# Fitting a minibinder to a nucleotidyl transferase domain

A site that mixes greasy and charged groups poses a chemical dilemma: burying nonpolar surface is favorable, but taking water from a charge is costly unless a polar partner replaces it. This was the problem on the target, a bacterial polymerase nucleotidyl transferase domain-containing protein.

Target sequence: MDQRQIEKPIKKFLSSIPKHVKVEKVVLFGSFSKNKATTASDIDVFIVSNSFIKWDEDKRLDMLYKASRFIEPEIHPWGITLDEWQSANEFSLIGQARKKGKSINYDP

Starting 70-residue minibinder: MERDERDFEERYRAYRLFRQAMKKLDRRADASDDEASKVERARLRRVMYGLLTDPAGIERAERLFRRYLA

The predicted pose of the binder on its target:
């Protein structure tokens, strides 16, 4: 899936996030084997924001999944803080995304 | 880098099982909007959330996700 095909759905998703949530990074992961199944069109993304510091995981997921409704292809978002992004074990999904993930340029 | 690929593949397998389990829950009409369905989906998401930063318990999480893929 080329980057231009996912920019439009990602922008839609980000515009649906409440304004008080300040998104600092948008990083794609899970793109290694998307050639066989119909689910290969799904977008897996980390949303990095210190607005999540005071939010528990359920609150982060509820907001992000609401923001992702009615978007094609499906977006599977995960909200994490900058500290969680920086400190994650290098062999975790976050750590691998930090090494090999694709950052999305959403402001310019 | 080869170690990273092997470790990533193991963790990504758990993530794929999670996504498959979630899709199974979403397809079951009696699970879509009721409170039990919401609780069950929230539980799976919380389990997967823990694996994002700490791979401990990954085998137990995979067993949980696989229950939905019978």
């Amino acid at each position: 899936m080329d980057q231009r095909q996912i920019e439009k759905p990602i922008k839609k998703f980000l515009s649906s996030i409440p304004k008080h949530v300040k998104v600092e990074k948008v990083v794609l992961f899970g793109s290694f084997s998307k050639n066989k199944a119909t689910t290969a069109s799904d977008i897996d993304v980390f949303i990095v924001s210190n607005s999540f510091i005071k939010w528990d995981e359920d609150k982060r997921l509820d907001m992000l999944y609401k923001a992702s409704r009615f978007i094609e292809p499906e977006i599977h978002p995960w909200g994490i803080t900058l500290d969680e992004w920086q400190s994650a074990n290098e062999f975790s999904l976050i750590g691998q995304a930090r090494k090999k993930g694709k950052s999305i340029n959403y402001d310019p | 880098m080869e170690r990273d690929e092997r470790d990533f593949e193991e963790r990504y397998r758990a993530y794929r099982l999670f996504r498959q389990a979630m899709k199974k829950l979403d397809r079951r009409a009696d699970a879509s909007d009721d409170e039990a369905s919401k609780v069950e989906r929230a539980r799976l998401r919380r389990v997967m959330y823990g694996l994002l930063t700490d791979p401990a318990g990954i085998e137990r999480a995979e067993r949980l996700f696989r229950r939905y893929l019978a």

The target presented aromatic and aliphatic side chains, including Phe46, Trp78, Leu93 and Ile94, among acidic and basic ones. The binder met them with its first two helices. All structures, and all verdicts on binding, came from computation rather than measurement. Each round made substitutions in the best binder so far, called the reference.

## Round 1: Tyr15Gln and Leu52Ala

Binding under Tyr15Gln and Leu52Ala was predicted to be severely impaired. Binder Tyr15 had lain against target Phe29, Asp44, Trp78 and Leu93, hydrogen bonding to Asp44 and Trp78. Binder Leu52 had nestled among target Phe46, Trp78, Leu93 and Ile94. The variant could not be placed reliably, plausibly because both replacements offered less nonpolar surface.

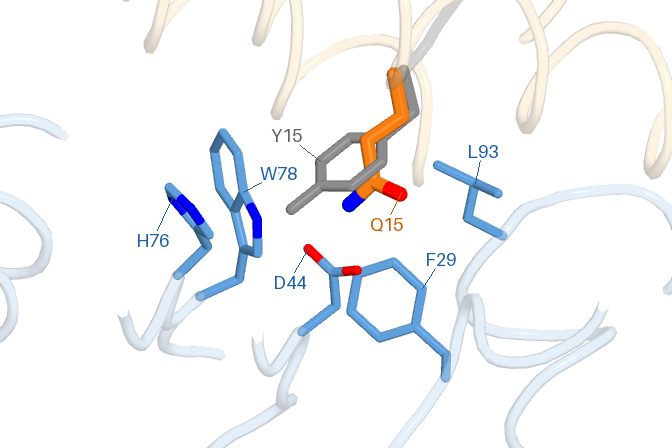
Tyr15Gln, overlaid on the earlier pose, near target Phe29, Asp44 and Trp78, with the old side chain gray, the new one orange and target residues blue. Each close-up shows one of several predicted models, with close polar atoms joined by dashes; the text follows the consensus of the predictions, so the two can differ.

## Round 2: Arg3Glu and Arg11Lys

The computation placed Arg3Glu with Arg11Lys about level with the reference. Binder position 3 had no lasting contact either way. Lys11 kept the arginine's packing against target Phe91 and Leu93 but lacked its hydrogen bond to the Phe91 backbone, suggesting that this bond was dispensable.

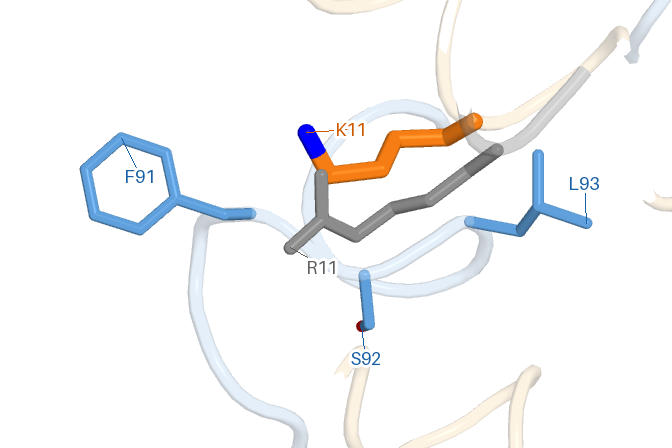
Arg11Lys beside target Phe91, Ser92 and Leu93.

## Round 3: Arg11Pro, Tyr15Gln and Leu52Arg

Together, Arg11Pro, Tyr15Gln and Leu52Arg greatly destabilized the modelled complex. No dependable pose emerged, and each substitution was suspect: proline disrupts helices, glutamine lacks the tyrosine ring, and arginine brought a charge to the binder position facing the target's nonpolar cluster.

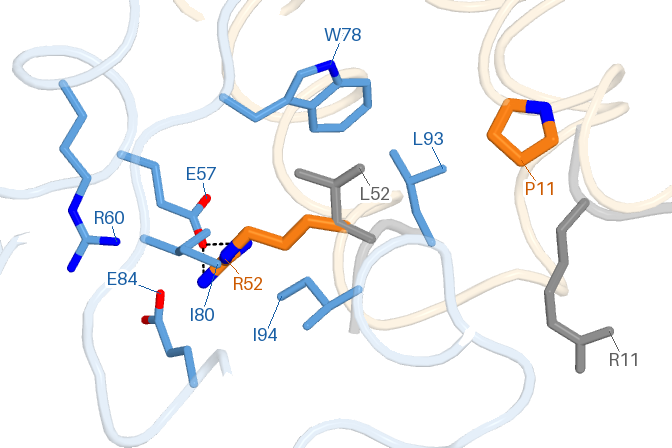
Leu52Arg and Arg11Pro, with target residues including Trp78, Leu93 and Ile94.

## Round 4: Tyr15Glu and Met48Phe

With Tyr15Glu and Met48Phe, predicted affinity was lowered. Both original side chains had touched target Trp78, and the variant's position was uncertain. Binder Glu15 may have been repelled by target Asp44, or the rigid Phe48 may have fitted less well than flexible methionine.

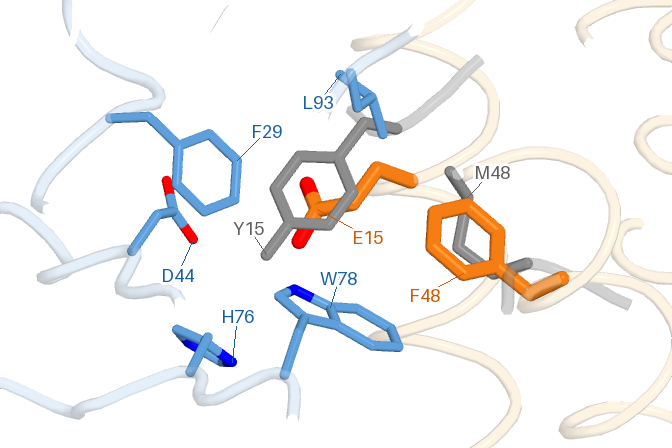
Tyr15Glu and Met48Phe near target Phe29, Asp44 and Trp78.

## Round 5: Met1Phe and Arg19Trp

The Met1Phe, Arg19Trp variant was expected to bind about as well as the reference. Binder position 1 stayed out of the interface. Arg19 had formed salt bridges with target Asp42 and Asp44, whereas Trp19 rested on target His76 and Trp78. Aromatic packing may have compensated for the lost charge pairing.

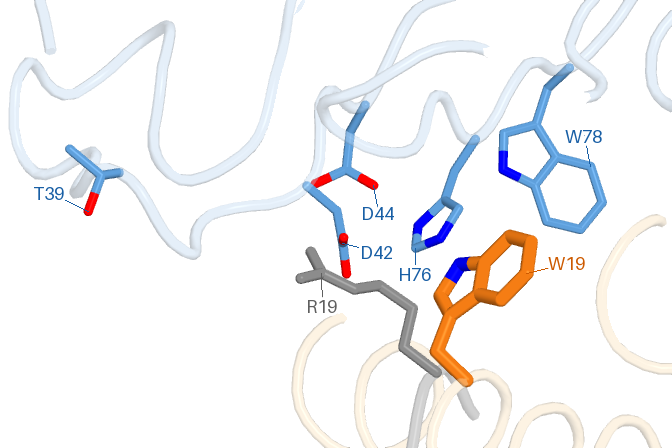
Arg19Trp among target Asp42, Asp44, His76 and Trp78.

## Round 6: Asp7Asn, Arg46Gln and Leu52Val

The variant carrying Asp7Asn, Arg46Gln and Leu52Val was a much weaker binder by prediction. In the reference, binder Asp7 touched target Phe91 and binder Arg46 paired with target Asp58. With no reliable pose, the cause stayed open, although valine has a shorter reach than leucine and is less suited to a helix.

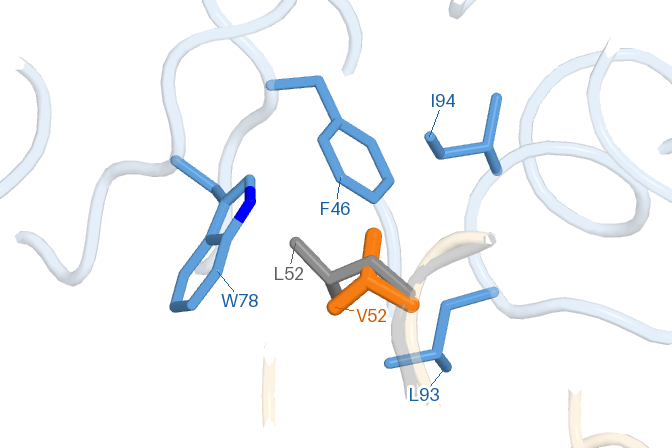
Leu52Val with target Phe46, Trp78, Leu93 and Ile94.

## Round 7: Arg11Lys and Arg45Ile

Predicted binding was essentially preserved under Arg11Lys and Arg45Ile. Binder Lys11 again packed without the hydrogen bond. On the second helix, Arg45 had touched target Leu61, and Ile45 also reached target Glu57 and Asp58. Binder Arg46 lost its salt bridge to Asp58 while binder Arg41 gained one to target Asp62, so gains and losses may have cancelled.

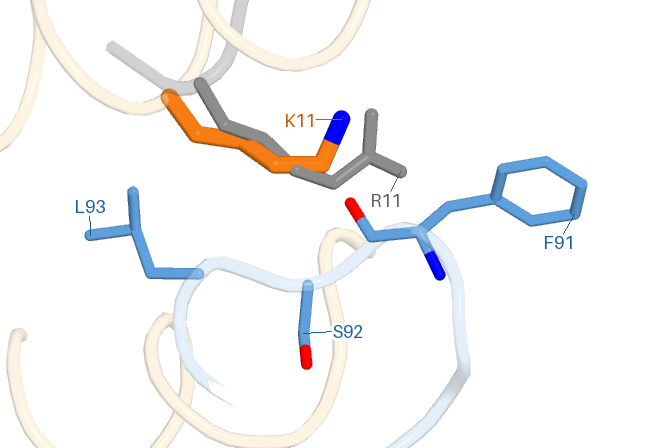
Arg11Lys next to target Phe91, Ser92 and Leu93.

## Round 8: Asp4Gly, Tyr49Phe and Glu62Arg

Modelling put Asp4Gly, Tyr49Phe and Glu62Arg roughly even with the reference. Binder Gly4 gave up a salt bridge to target Lys99, and binder position 62 remained uninvolved. Phe49 lost the tyrosine's hydrogen bonds to target Arg60 and the Gly79 backbone, but kept its packing and added target Ile80. The hydroxyl therefore appeared unnecessary.

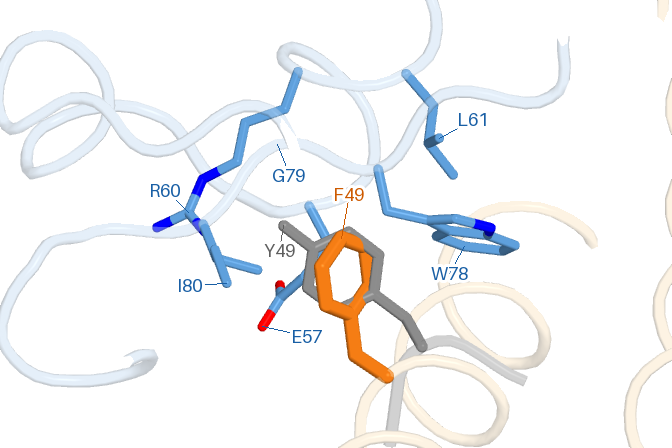
Tyr49Phe near target Arg60, Trp78, Gly79 and Ile80.

## Round 9: Ala42Ser and Tyr49Phe

Ala42Ser with Tyr49Phe stabilized the computed complex, and this variant became the reference. Binder Ala42 had made no stable contact, but Ser42 hydrogen bonded to target Asp58, which also gained a salt bridge from binder Arg45. Phe49 lay against target Glu57, Trp78, Ile80 and Glu84. The serine's bond may have helped, but neither substitution was tested alone.

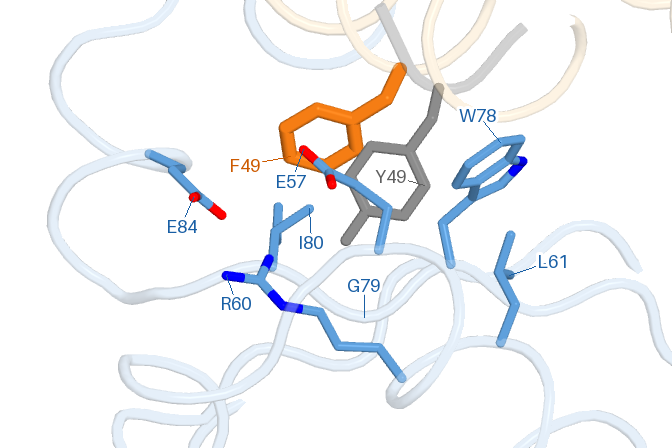
Tyr49Phe amid target Glu57, Trp78, Ile80 and Glu84.

## Round 10: Asp4Glu and Arg11Leu

Asp4Glu and Arg11Leu raised the predicted affinity, and both were carried forward. Binder Asp4 had paired with target Lys99. The longer Glu4 also reached Lys100 and touched Phe91. Binder Leu11 dropped the bond to the target Phe91 backbone and packed against Ser92 and Leu93. Greater acidic reach and a nonpolar neighbor for Leu93 were both plausible contributors.

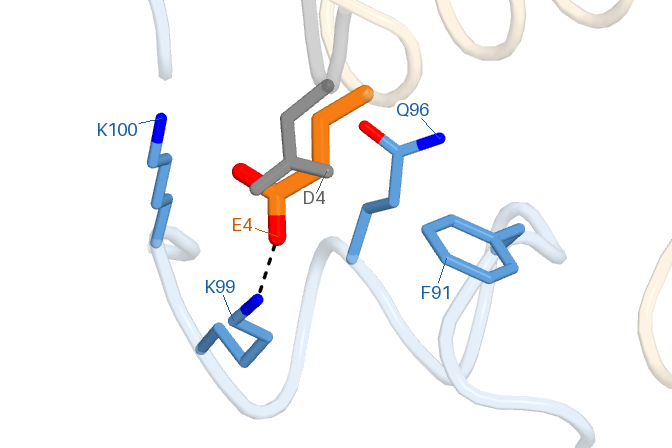
Asp4Glu with target Phe91, Lys99 and Lys100.

## Round 11: Tyr15Lys and Leu52Val

The Tyr15Lys, Leu52Val variant was expected to bind far less tightly than the reference. Binder Lys15 formed a salt bridge with target Asp44 and a hydrogen bond to His76, but abandoned the ring's contacts with Phe29 and Trp78. Binder Val52 kept its backbone bonds yet lost side-chain packing on target Leu93. The new polar contacts apparently could not repay the lost packing.

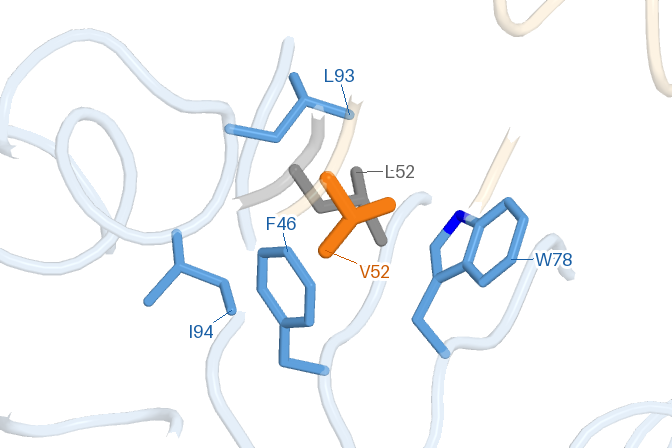
Leu52Val facing target Phe46, Trp78, Leu93 and Ile94.

## Round 12: Phe8Glu, Phe18Tyr and Thr53Gln

Set against the reference, the variant with Phe8Glu, Phe18Tyr and Thr53Gln was a stronger predicted binder, and it took over that role. Binder Phe8 had touched target Lys34, Leu93 and Gln96. Glu8 kept Gln96 and paired with Lys100 in place of binder Glu4, which made chemical sense on this basic patch.

Binder Tyr18 stayed on target Trp78. Gln53 retained the backbone bond to target Asn89, and its backbone added one to Ser92. The individual contributions could not be separated.

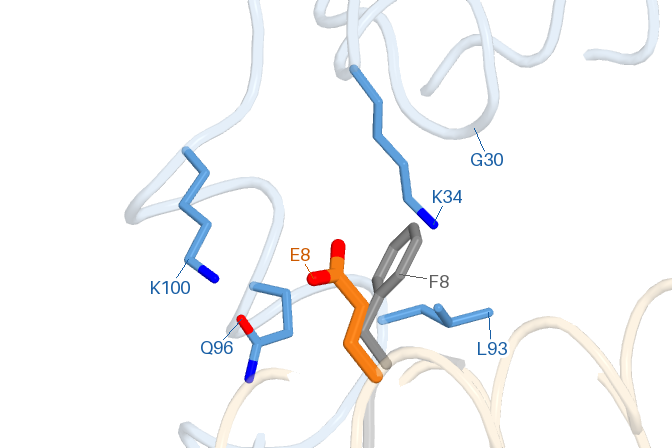
Phe8Glu near target Lys34, Leu93, Gln96 and Lys100.

## Round 13: Tyr18Ala and Leu52Tyr

Under Tyr18Ala and Leu52Tyr, computed binding was sharply impaired. Binder Ala18 no longer reached target Trp78. Tyr52 kept the leucine's partners and even added a hydrogen bond to Trp78, so its contacts did not explain the drop. The missing ring at position 18 or crowding at 52 could have been responsible.

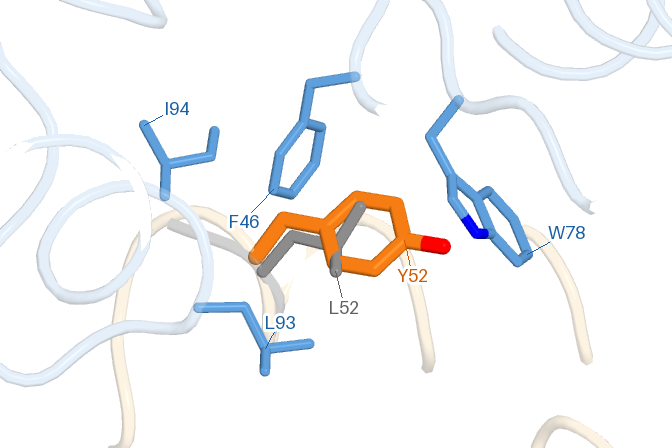
Leu52Tyr among target Phe46, Trp78, Leu93 and Ile94.

## Round 14: Glu8Tyr and Leu52Val

The prediction for Glu8Tyr with Leu52Val fell below the reference. Binder Tyr8 exchanged the salt bridge to target Lys100 for packing on Lys34 and Leu93 and a hydrogen bond to the Gly30 backbone. Val52 touched the same residues as leucine, though perhaps less snugly. Either the lost charge pair or the shorter side chain may have mattered.

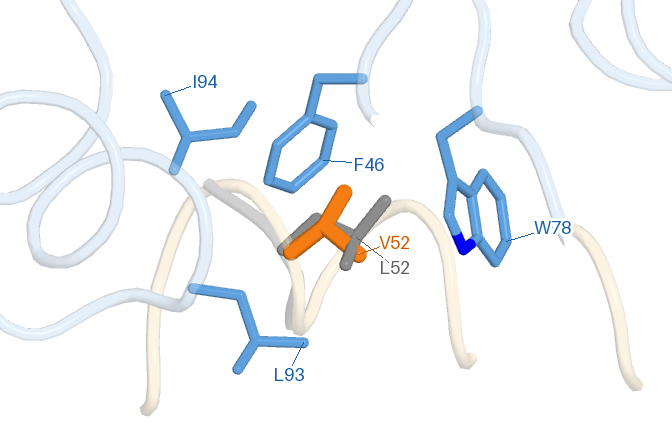
Leu52Val against target Phe46, Trp78, Leu93 and Ile94.

## Round 15: Glu4Gln, Arg45Gln and Pro55Thr

Glu4Gln, Arg45Gln and Pro55Thr destabilized the modelled complex. Binder Gln4 lost the salt bridge to target Lys99 and only grazed Phe91. Gln45 kept target Leu61 but lost salt bridges to Asp58 and Asp62. Thr55 retained target Phe91 but not the proline's contacts with Asn89 and Ser92. Uncharged residues at binder positions 4 and 45 had been tolerated earlier, so the losses may have been cumulative, or the proline important.

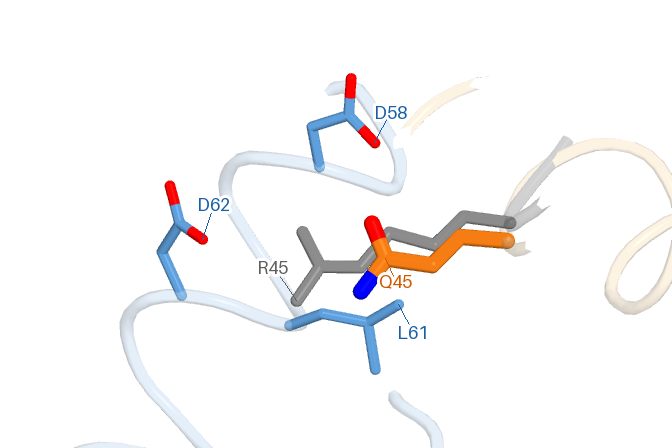
Arg45Gln beside target Asp58, Leu61 and Asp62.

## Round 16: Arg3Ala and Gly50Ala

With Arg3Ala and Gly50Ala, predicted affinity was neither appreciably raised nor lowered, and the reference stayed. Neither binder position engaged the target consistently before or after, which fitted the outcome.

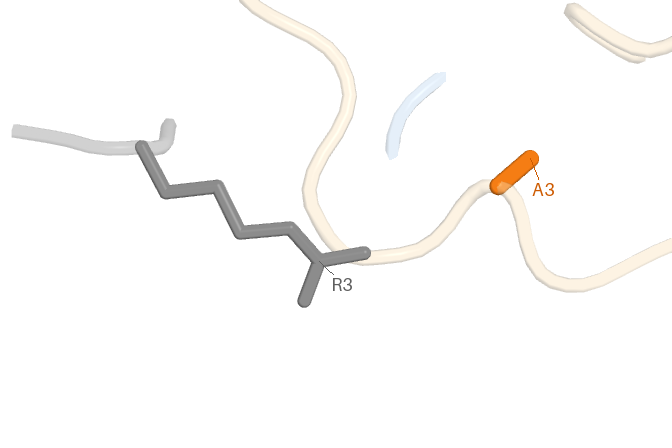
Arg3Ala, with the old binder overlaid on the new pose and no target residue close enough to draw.

## The resulting design and the target's preferences

The best design was that of round 12, combining Asp4Glu, Phe8Glu, Arg11Leu, Phe18Tyr, Ala42Ser, Tyr49Phe and Thr53Gln. It was predicted to bind far better than the start, with a confidently modelled interface.

Final sequence: MEREERDEEELYRAYRLYRQAMKKLDRRADASDDEASKVERSRLRRVMFGLLQDPAGIERAERLFRRYLA

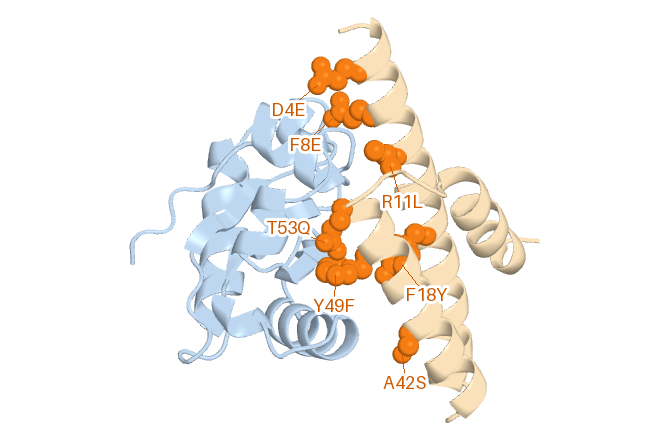
The final complex, with the target pale blue, the binder pale orange and side chains that differ from the start as orange spheres.

The predictions favored a nonpolar center built around target Trp78 and Leu93. Binder Tyr15 supplied a ring and a hydroxyl for target Asp44 and Trp78, while Leu52 fitted against target Phe46, Trp78, Leu93 and Ile94. Every variant altering either fared worse, although always alongside other substitutions. Around them, the favored binder had aromatic residues at 12, 18 and 49, methionine at 48 and leucine at 11. Backbone bonds from positions 52 and 53, with Pro55 packing nearby, engaged the target's stretch from Asn89 to Ile94.

At the rim, the predictions favored complementary polar groups: binder glutamates at 4 and 8 for target Lys99 and Lys100, arginine at 19 for target Asp42 and Asp44, and Ser42, Arg45 and Arg46 for target Glu57, Asp58 and Asp62. Individual rim contacts often seemed replaceable. The predictions argued against trading the ring at binder position 15 for an amide or a charge, resizing or charging Leu52, and removing several rim contacts at once.